Minibinder design against a Pirellulaceae DUF4174 protein

The target is a DUF4174 domain-containing protein from Pirellulaceae.

Target sequence: MDRSARCILYETHPYWAPRLRAVAPMSAGFIEARIASEVDKLLAEESDRLLLIALRQAMSASQCAARLRQAAQAHVRWPNCQVLLLLDEEMEAWHHASFEMGSGLVFIGSQAVPRLAKTIDRLLKAFPSSEETTEVQDPLDWLPW

Starting minibinder: PSRFEELIEREARRYRFPPDVVRSLRAGLEVLKADPSLSDEEILSALEALIEAAIFFVESRRQ

Here is the predicted structure of the unmutated complex.
Amino acid sequence: MDRSARCILYETHPYWAPRLRAVAPMSAGFIEARIASEVDKLLAEESDRLLLIALRQAMSASQCAARLRQAAQAHVRWPNCQVLLLLDEEMEAWHHASFEMGSGLVFIGSQAVPRLAKTIDRLLKAFPSSEETTEVQDPLDWLPW
Amino acid sequence: PSRFEELIEREARRYRFPPDVVRSLRAGLEVLKADPSLSDEEILSALEALIEAAIFFVESRRQ
Repeated sequence: MDRSARCILYETHPYWAPRLRAVAPMSAGFIEARIASEVDKLLAEESDRLLLIALRQAMSASQCAARLRQAAQAHVRWPNCQVLLLLDEEMEAWHHASFEMGSGLVFIGSQAVPRLAKTIDRLLKAFPSSEETTEVQDPLDWLPW
Repeated sequence: PSRFEELIEREARRYRFPPDVVRSLRAGLEVLKADPSLSDEEILSALEALIEAAIFFVESRRQ
């Protein structure tokens, strides 16, 4: 399996990471980030990435709102970055506050891990395998926010 | 309407938020109001962060 650093998983404590690692096959690895500055540093180094942002039951509403703001800001700052939201089952109400990021980009509860892994693999295949095709691509470059 | 709803309406006019964005902001407000542990000041602070997210989201669509 080819491991790639194109996927960033942003969660304060490991929850989605071990669940994703348990699902095979998964064609890409991921970088775990714990704080917002780590995410920003990674995107500044390479912006052609998937950013997986977790909203967890233990988080305050203020923290959840800040992560949604970070998700929206990331697409403005790095237009090629694609954002996926990962919600605890108890956090489903936040799905409606996600600015309609698309039902295919929001994952609720650990039962969604197989669909998440499949979506990650599909989206990473749409990225250029090298630098030669970074401009206009298939419809994935036009994914709605 | 509450001061929170007035804030949403004011910012929606100012930044020309489309209806789906306003709907998302109202959904976010309902989530905040449903949490009994939040003071009005905490709700306002979180709502302001959501409005900033809406501004960025609308900007990203225009690009």

All structures and effects on binding described here come from computation and have not been tested experimentally.

The first step combines Gly28Ser, Glu52Gln and Glu59Arg in the binder. Gly28 grazes target Ala97, Glu52 forms a salt bridge with target Arg69, and Glu59 rests against target Val76. The variant ranks far lower, so the starting design stays as the template. No reliable pose emerges. Losing the charge pair may contribute, but the mutations cannot be judged separately.

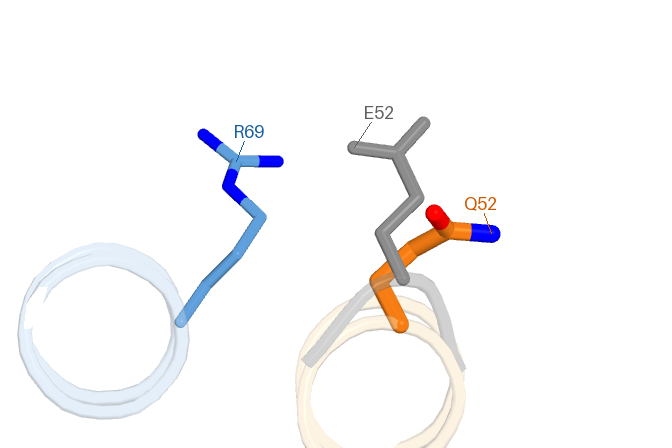
Glu52Gln beside target Arg69, with the old side chain in gray, the new one in orange and target residues in blue. Each close-up shows one of several predicted models, with close polar atoms joined by dashes; the description keeps to bonds found in a majority of the models.

Ala54Met lengthens a side chain in the binder's third helix that lies against target Phe99. It is predicted to be strongly deleterious. The binder can no longer be placed with confidence, which suggests too little room for methionine.

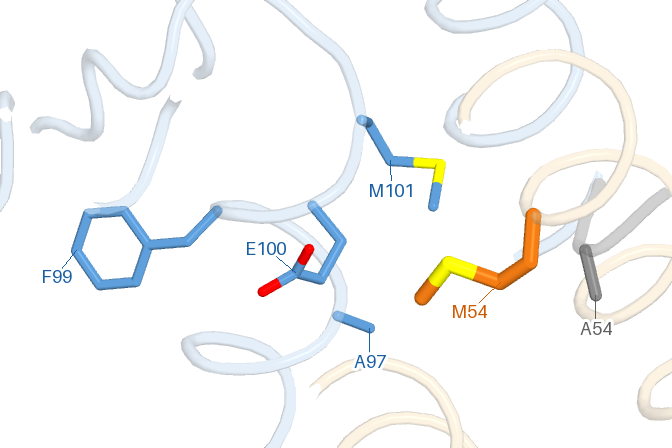
Ala54Met with target Ala97, Phe99, Glu100 and Met101.

Next come Arg23Met, Ser24Trp, Ala53Gln and Glu59Arg. Arg23 has no stable partner, while Ser24 hydrogen-bonds to the target backbone at His96 and Phe99. Ala53 touches target Arg69 and Phe99, and Glu59 meets Val76. Predicted affinity is much lower. The pose is uncertain, possibly because large side chains replace small ones at close contacts.

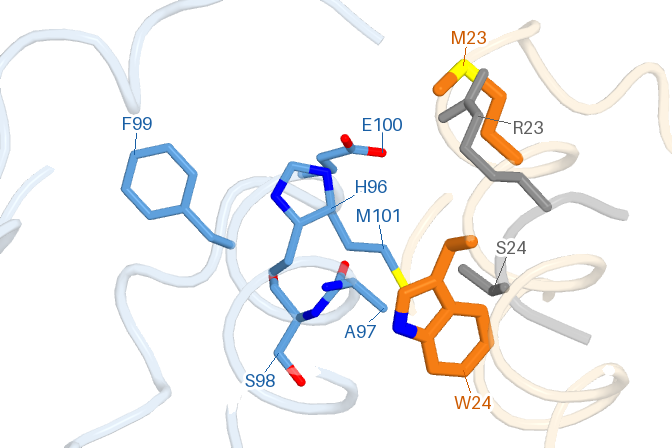
Ser24Trp and Arg23Met with the target stretch from His96 to Met101.

Ala27Arg changes a second-helix residue that sits against target His96. This mutation is predicted to be very harmful. No dependable complex results, and a long, charged side chain may simply not fit where a methyl group did.

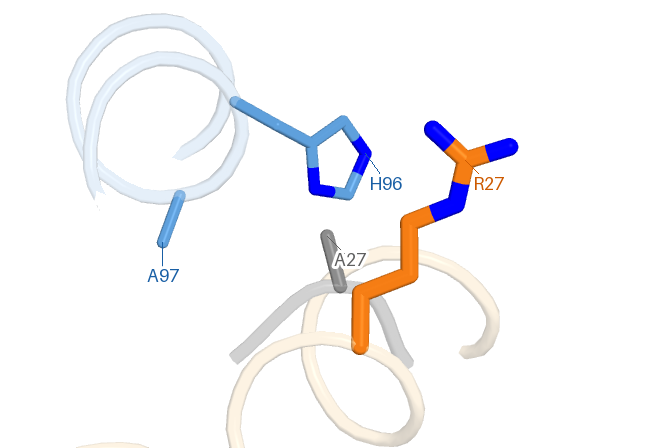
Ala27Arg beside target His96 and Ala97.

The following step pairs Arg23His, at a position without steady contacts, with Leu50Phe and Ala53Leu. Leu50 lies against target Ala65 and Leu68, and Ala53 against Arg69 and Phe99. The combination ranks far below the template. Its placement is unresolved, with crowding on this face of the third helix a plausible cause.

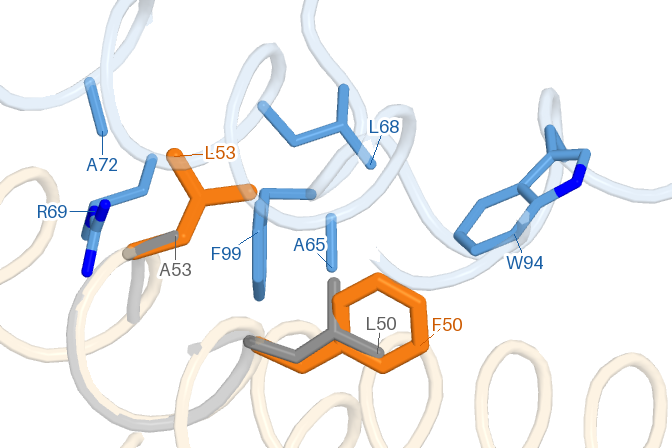
Ala53Leu and Leu50Phe with target Ala65, Leu68, Arg69 and Phe99.

Val21Phe, Gly28Val and Glu59Met alter residues that touch target Phe99, Ala97 (lightly) and Val76, respectively. Together they are predicted to be highly deleterious. The binder shifts, bringing Phe21 to target Glu100 and Val28 to Trp94, while Met59 has no lasting partner. Binder Ser24 and Leu25 stop packing against Phe99, and Ser24 loses its hydrogen bond to His96. Added bulk may be displacing the second helix.

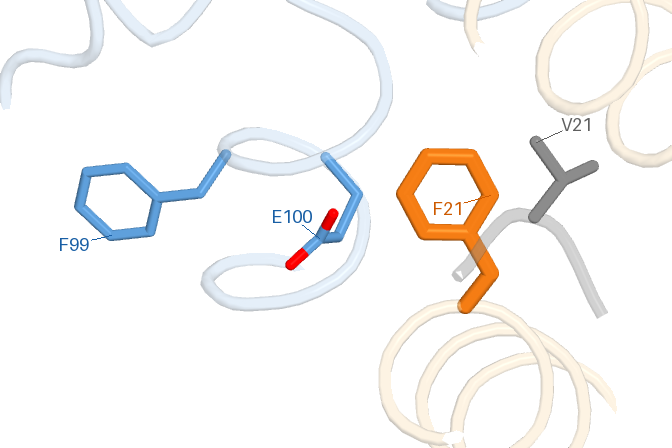
Val21Phe with target Phe99 and Glu100.

Another step makes Ser24Asp, Ala53Lys, Phe57Leu and Ser60Ala. The original residues at 24, 53 and 57 all touch target Phe99, and binder Ser60 meets target His75. Predicted affinity falls sharply. The binder adopts a different pose, with Asp24 bonding to the target backbone at Ala61 and Ser62, and Lys53 at Gln57 and Met59. Leu57 and Ala60 lack stable contacts. The new charges may be poorly tolerated in the original, largely nonpolar site.

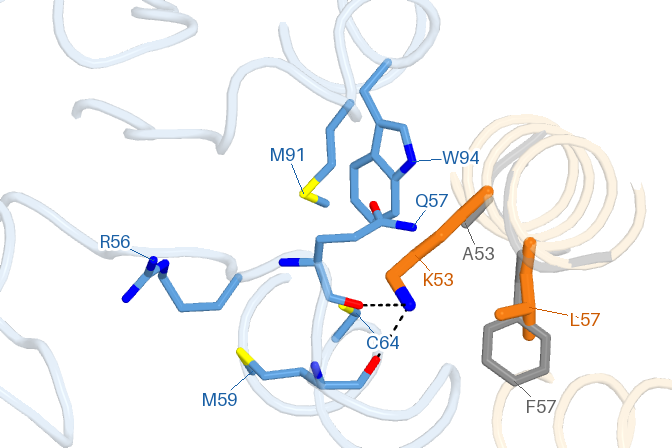
Ala53Lys and Phe57Leu with target Gln57, Met59, Cys64, Met91 and Trp94.

Leu38Lys affects a binder loop residue that only brushes target Ala61. The variant ranks much lower and has no trustworthy pose. So faint a contact does not explain this, although the leucine might support the binder's own fold.

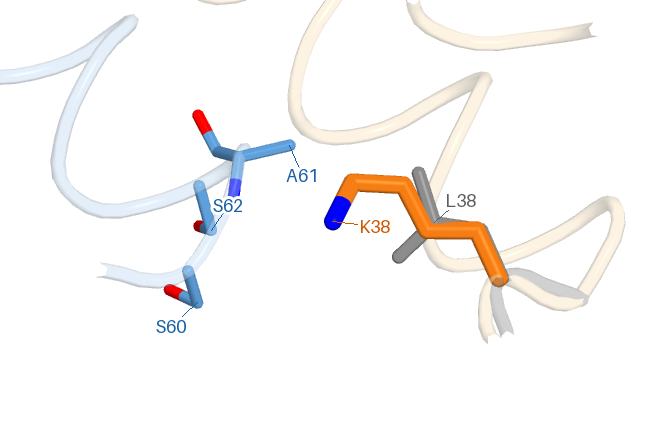
Leu38Lys near target Ser60, Ala61 and Ser62.

Ala46Asn, Ala53Val and Phe57Tyr all fall in the third helix, where Ala46 touches target Ser62, Ala53 touches Arg69 and Phe99, and Phe57 also meets Phe99. The set is predicted to be very harmful. In a shifted pose, Asn46 hydrogen-bonds to target Trp94, Val53 meets Ala65, Leu68 and Met101, and Tyr57 lies against Phe99 and Met101. These gains apparently fail to offset lost contacts, including binder Ala49 with target Ala65 and binder Glu59 with target Val76.

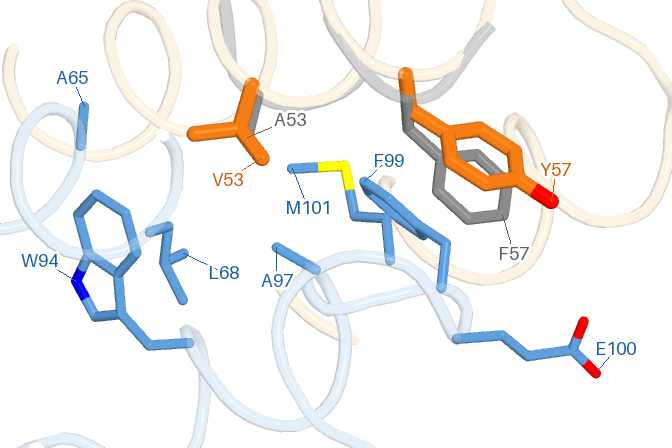
Ala53Val and Phe57Tyr with target Ala65, Leu68, Phe99 and Met101.

Leu25Ile moves the branch point of a side chain that rests on target Phe99. Predicted affinity is far lower. Ile25 only skims target Met101, and binder Val21 and Ser24 also stop packing on Phe99, although Phe57 gains a contact with target Glu100. Side-chain shape seems to matter here beyond hydrophobicity.

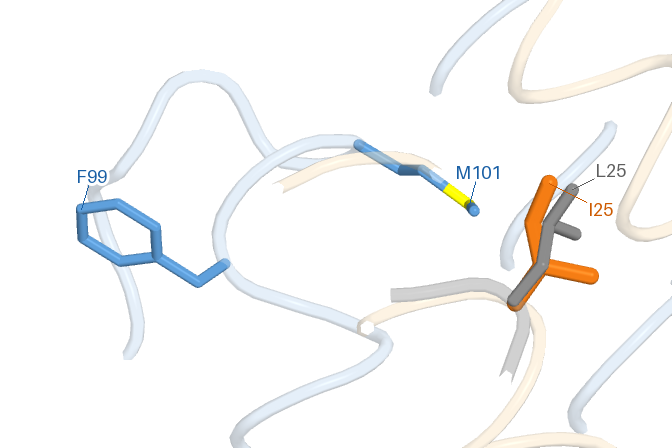
Leu25Ile with target Phe99 and Met101.

Ser24Phe, Ala49Glu and Phe57Val follow. Ser24 supplies hydrogen bonds to the target backbone, Ala49 touches target Ala65, and Phe57 touches Phe99. This variant ranks lower. The pose moves, with Phe24 against target Ala97, Glu100 and Met101, and Val57 just reaching Ala72 and Met101. Glu49 forms a salt bridge with target Arg69, but binder Glu52 loses its own, so the charge pair is probably just traded. Binder Val21 and Leu25 also leave Phe99.

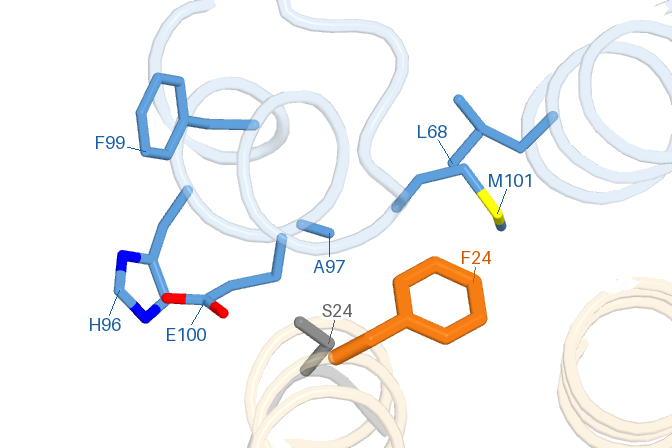
Ser24Phe with target His96, Ala97, Phe99, Glu100 and Met101.

Leu50Val shortens the side chain that meets target Ala65 and Leu68. On its own it is predicted to be severely deleterious. No convincing pose remains, suggesting that this patch needs leucine's reach and shape.

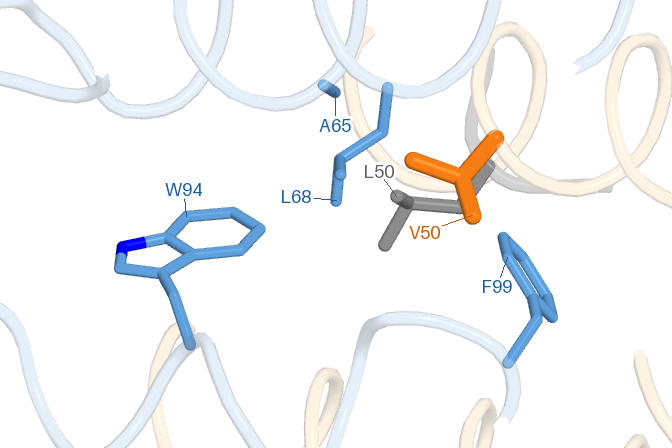
Leu50Val with target Ala65, Leu68, Trp94 and Phe99.

The next mutations are Val31Ile, Leu50Ala and Phe57Leu. Val31 contacts target Ala93 and Trp94, Leu50 contacts Ala65 and Leu68, and Phe57 contacts Phe99. The result ranks far lower, with no settled placement. Trimming Leu50 is a likely contributor, given the valine result.

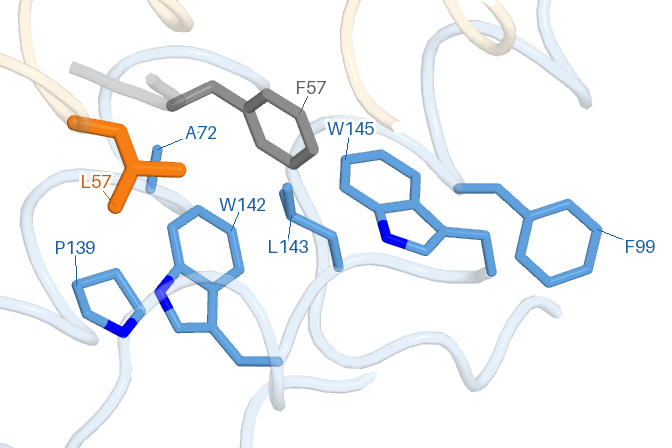
Phe57Leu with target residues including Ala72 and Phe99.

Val21Tyr, Leu50Phe, Phe56Val and Phe57Arg are tried together. Val21 and Phe57 touch target Phe99, Leu50 touches Ala65 and Leu68, and Phe56 spans Arg69, Ala72, Gln73 and Val76. Predicted affinity drops greatly. The complex is poorly defined, and with so much packing altered, no single mutation can be blamed.

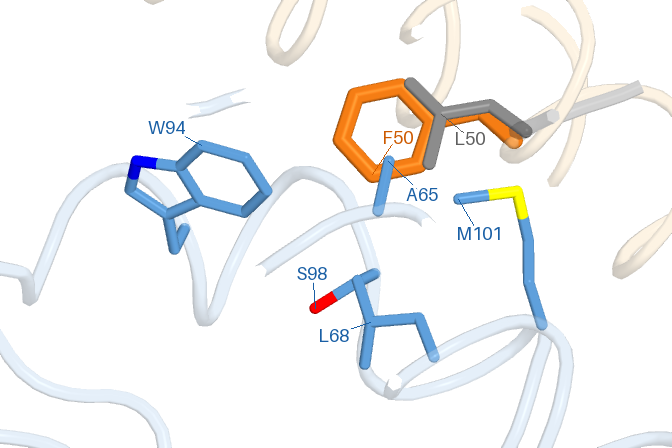
Leu50Phe with target Ala65, Leu68, Trp94 and Met101.

Glu59Leu replaces the acid lying against target Val76. It is predicted to be beneficial and becomes the new template. Leu59 makes only a glancing contact with Val76, so the contacts do not explain the gain. Removing a charge beside a nonpolar residue may help, as may leucine's preference for helices.

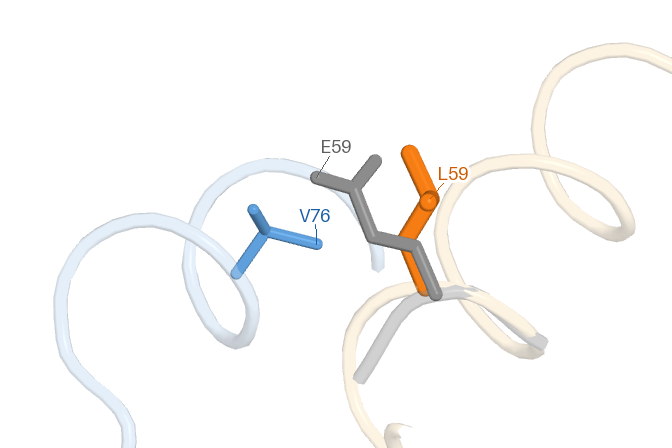
Glu59Leu beside target Val76.

On this template come Pro1Ser, Val31Leu and Phe57Arg. Pro1 has no regular target contact, Val31 touches target Ala93 and Trp94, and Phe57 touches Phe99. The variant ranks higher, and all three mutations are carried forward. Ser1 remains unengaged and Leu31 keeps the same partners. Arg57 lies along target Ala72, Met101, Gly102 and Ser103 and hydrogen-bonds to the Phe99 backbone. The pose shifts, bringing binder Leu25 onto target Met101, while Val21 leaves Phe99 and Ser24 loses its bond to His96. Arginine's long stem and polar tip may suit this helix end, but it also appeared in a much lower-ranked combination, and its own effect is not isolated.

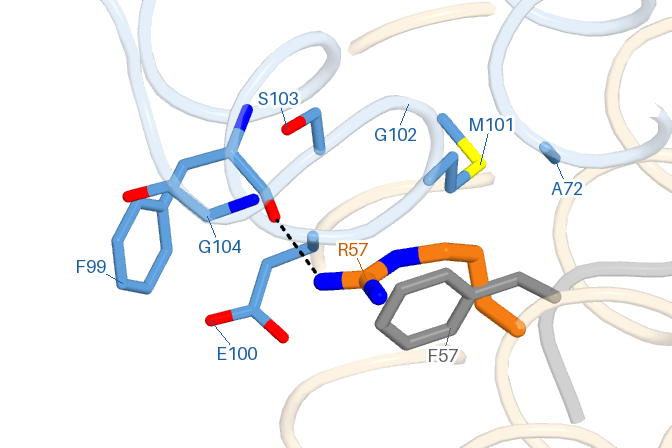
Phe57Arg with target Ala72 and the stretch from Phe99 to Gly104.

Asp35Arg, Leu50Phe, Glu52Leu and Ala53Leu form the next step. Asp35 hydrogen-bonds to the backbone of target Ala61, and Glu52 pairs with target Arg69. Leu50 and Ala53 now touch target Met101, along with Ala65 and Leu68 for the former and Arg69 for the latter. The set is predicted to be strongly harmful. No reliable pose is found, perhaps because polar links are removed while the center is crowded.

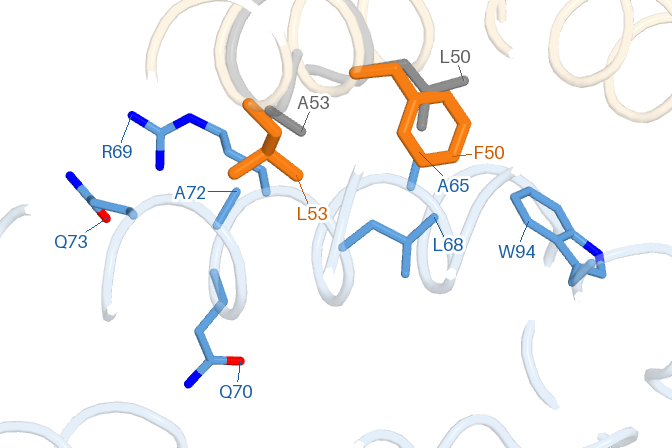
Leu50Phe and Ala53Leu with target Ala65, Leu68, Arg69 and Trp94.

Asp20Arg, Ser24Ala, Ala49Asp and Phe56Leu span the second and third helices. Asp20 sits near the like charge of target Glu100, which Ser24 also touches. Ala49 meets target Arg69, and Phe56 covers Arg69, Ala72, Gln73 and Val76. Predicted affinity is higher, and this variant becomes the template. Arg20 forms a salt bridge with Glu100, and Asp49 forms one with Arg69. Ala24 fits against target His96 and Glu100, bonding to His96 through its backbone. Leu56 keeps the phenylalanine's partners except Arg69, while binder Arg57 loses its bond to target Phe99. Better charge matching is a plausible reason, though the mutations share the credit.

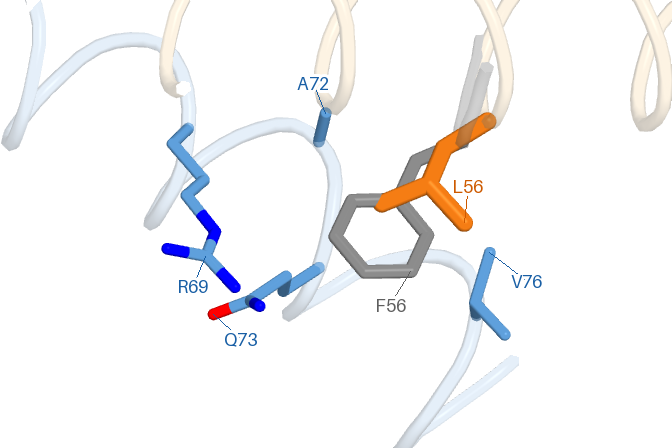
Phe56Leu with target Arg69, Ala72, Gln73 and Val76.

Asp49Leu removes an acid that touches target Ala65 and pairs with Arg69. It is predicted to be neutral, and the template keeps Asp49. Leu49 rests against target Ala65, Ala66 and Arg69, so nonpolar packing may make up for the salt bridge.

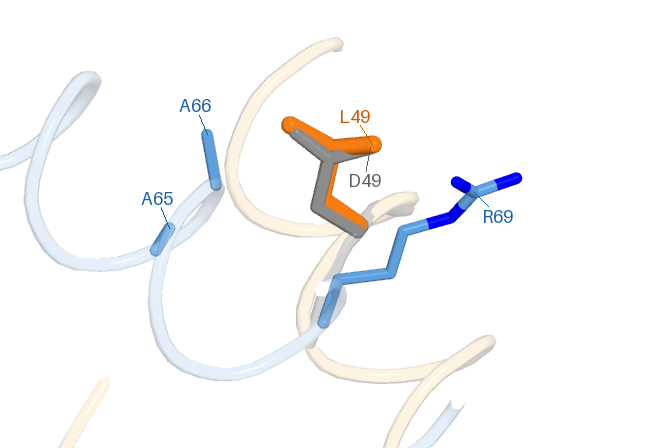
Asp49Leu with target Ala65, Ala66 and Arg69.

The best design carries Pro1Ser, Asp20Arg, Ser24Ala, Val31Leu, Ala49Asp, Phe56Leu, Phe57Arg and Glu59Leu. It ranks far higher than the start, and its interface is predicted with confidence.

Final minibinder: SSRFEELIEREARRYRFPPRVVRALRAGLELLKADPSLSDEEILSALEDLIEAAILRVLSRRQ

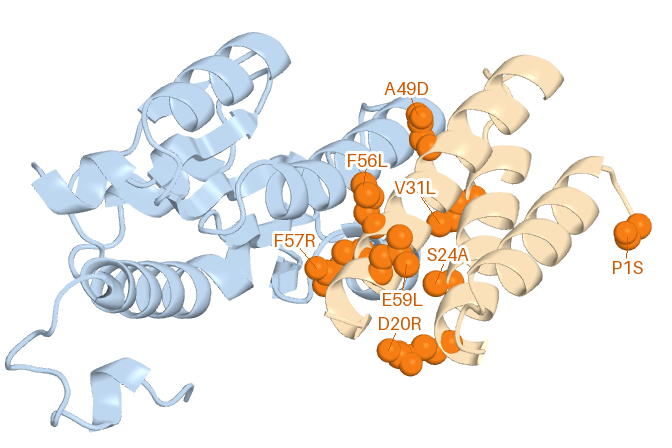
The final complex, with the target in pale blue, the binder in pale orange and side chains that differ from the start as orange spheres.

The predictions favor a closely fitted nonpolar center on this target. Binder Leu50 covers target Ala65, Leu68 and Met101, and Leu25, Ala53 and Ala54 also meet Met101. Positions 24, 27, 53 and 54 appear to need small side chains, with the clearest evidence at 27 and 54. Around the center, binder Leu31 covers target Ala93 and Trp94, Leu56 covers Ala72, Gln73 and Val76, and Arg57 reaches Met101 and Gly102. Leucine is also preferred to glutamate at binder position 59.

The favored design matches charges at the edges, with binder Arg20 and Arg61 pairing with target Glu100 and binder Asp49 with target Arg69, although leucine does about as well at 49. The predictions argue against bulk at the small positions, beta-branched replacements for Leu25 or Leu50, and lysine in place of the loop's Leu38.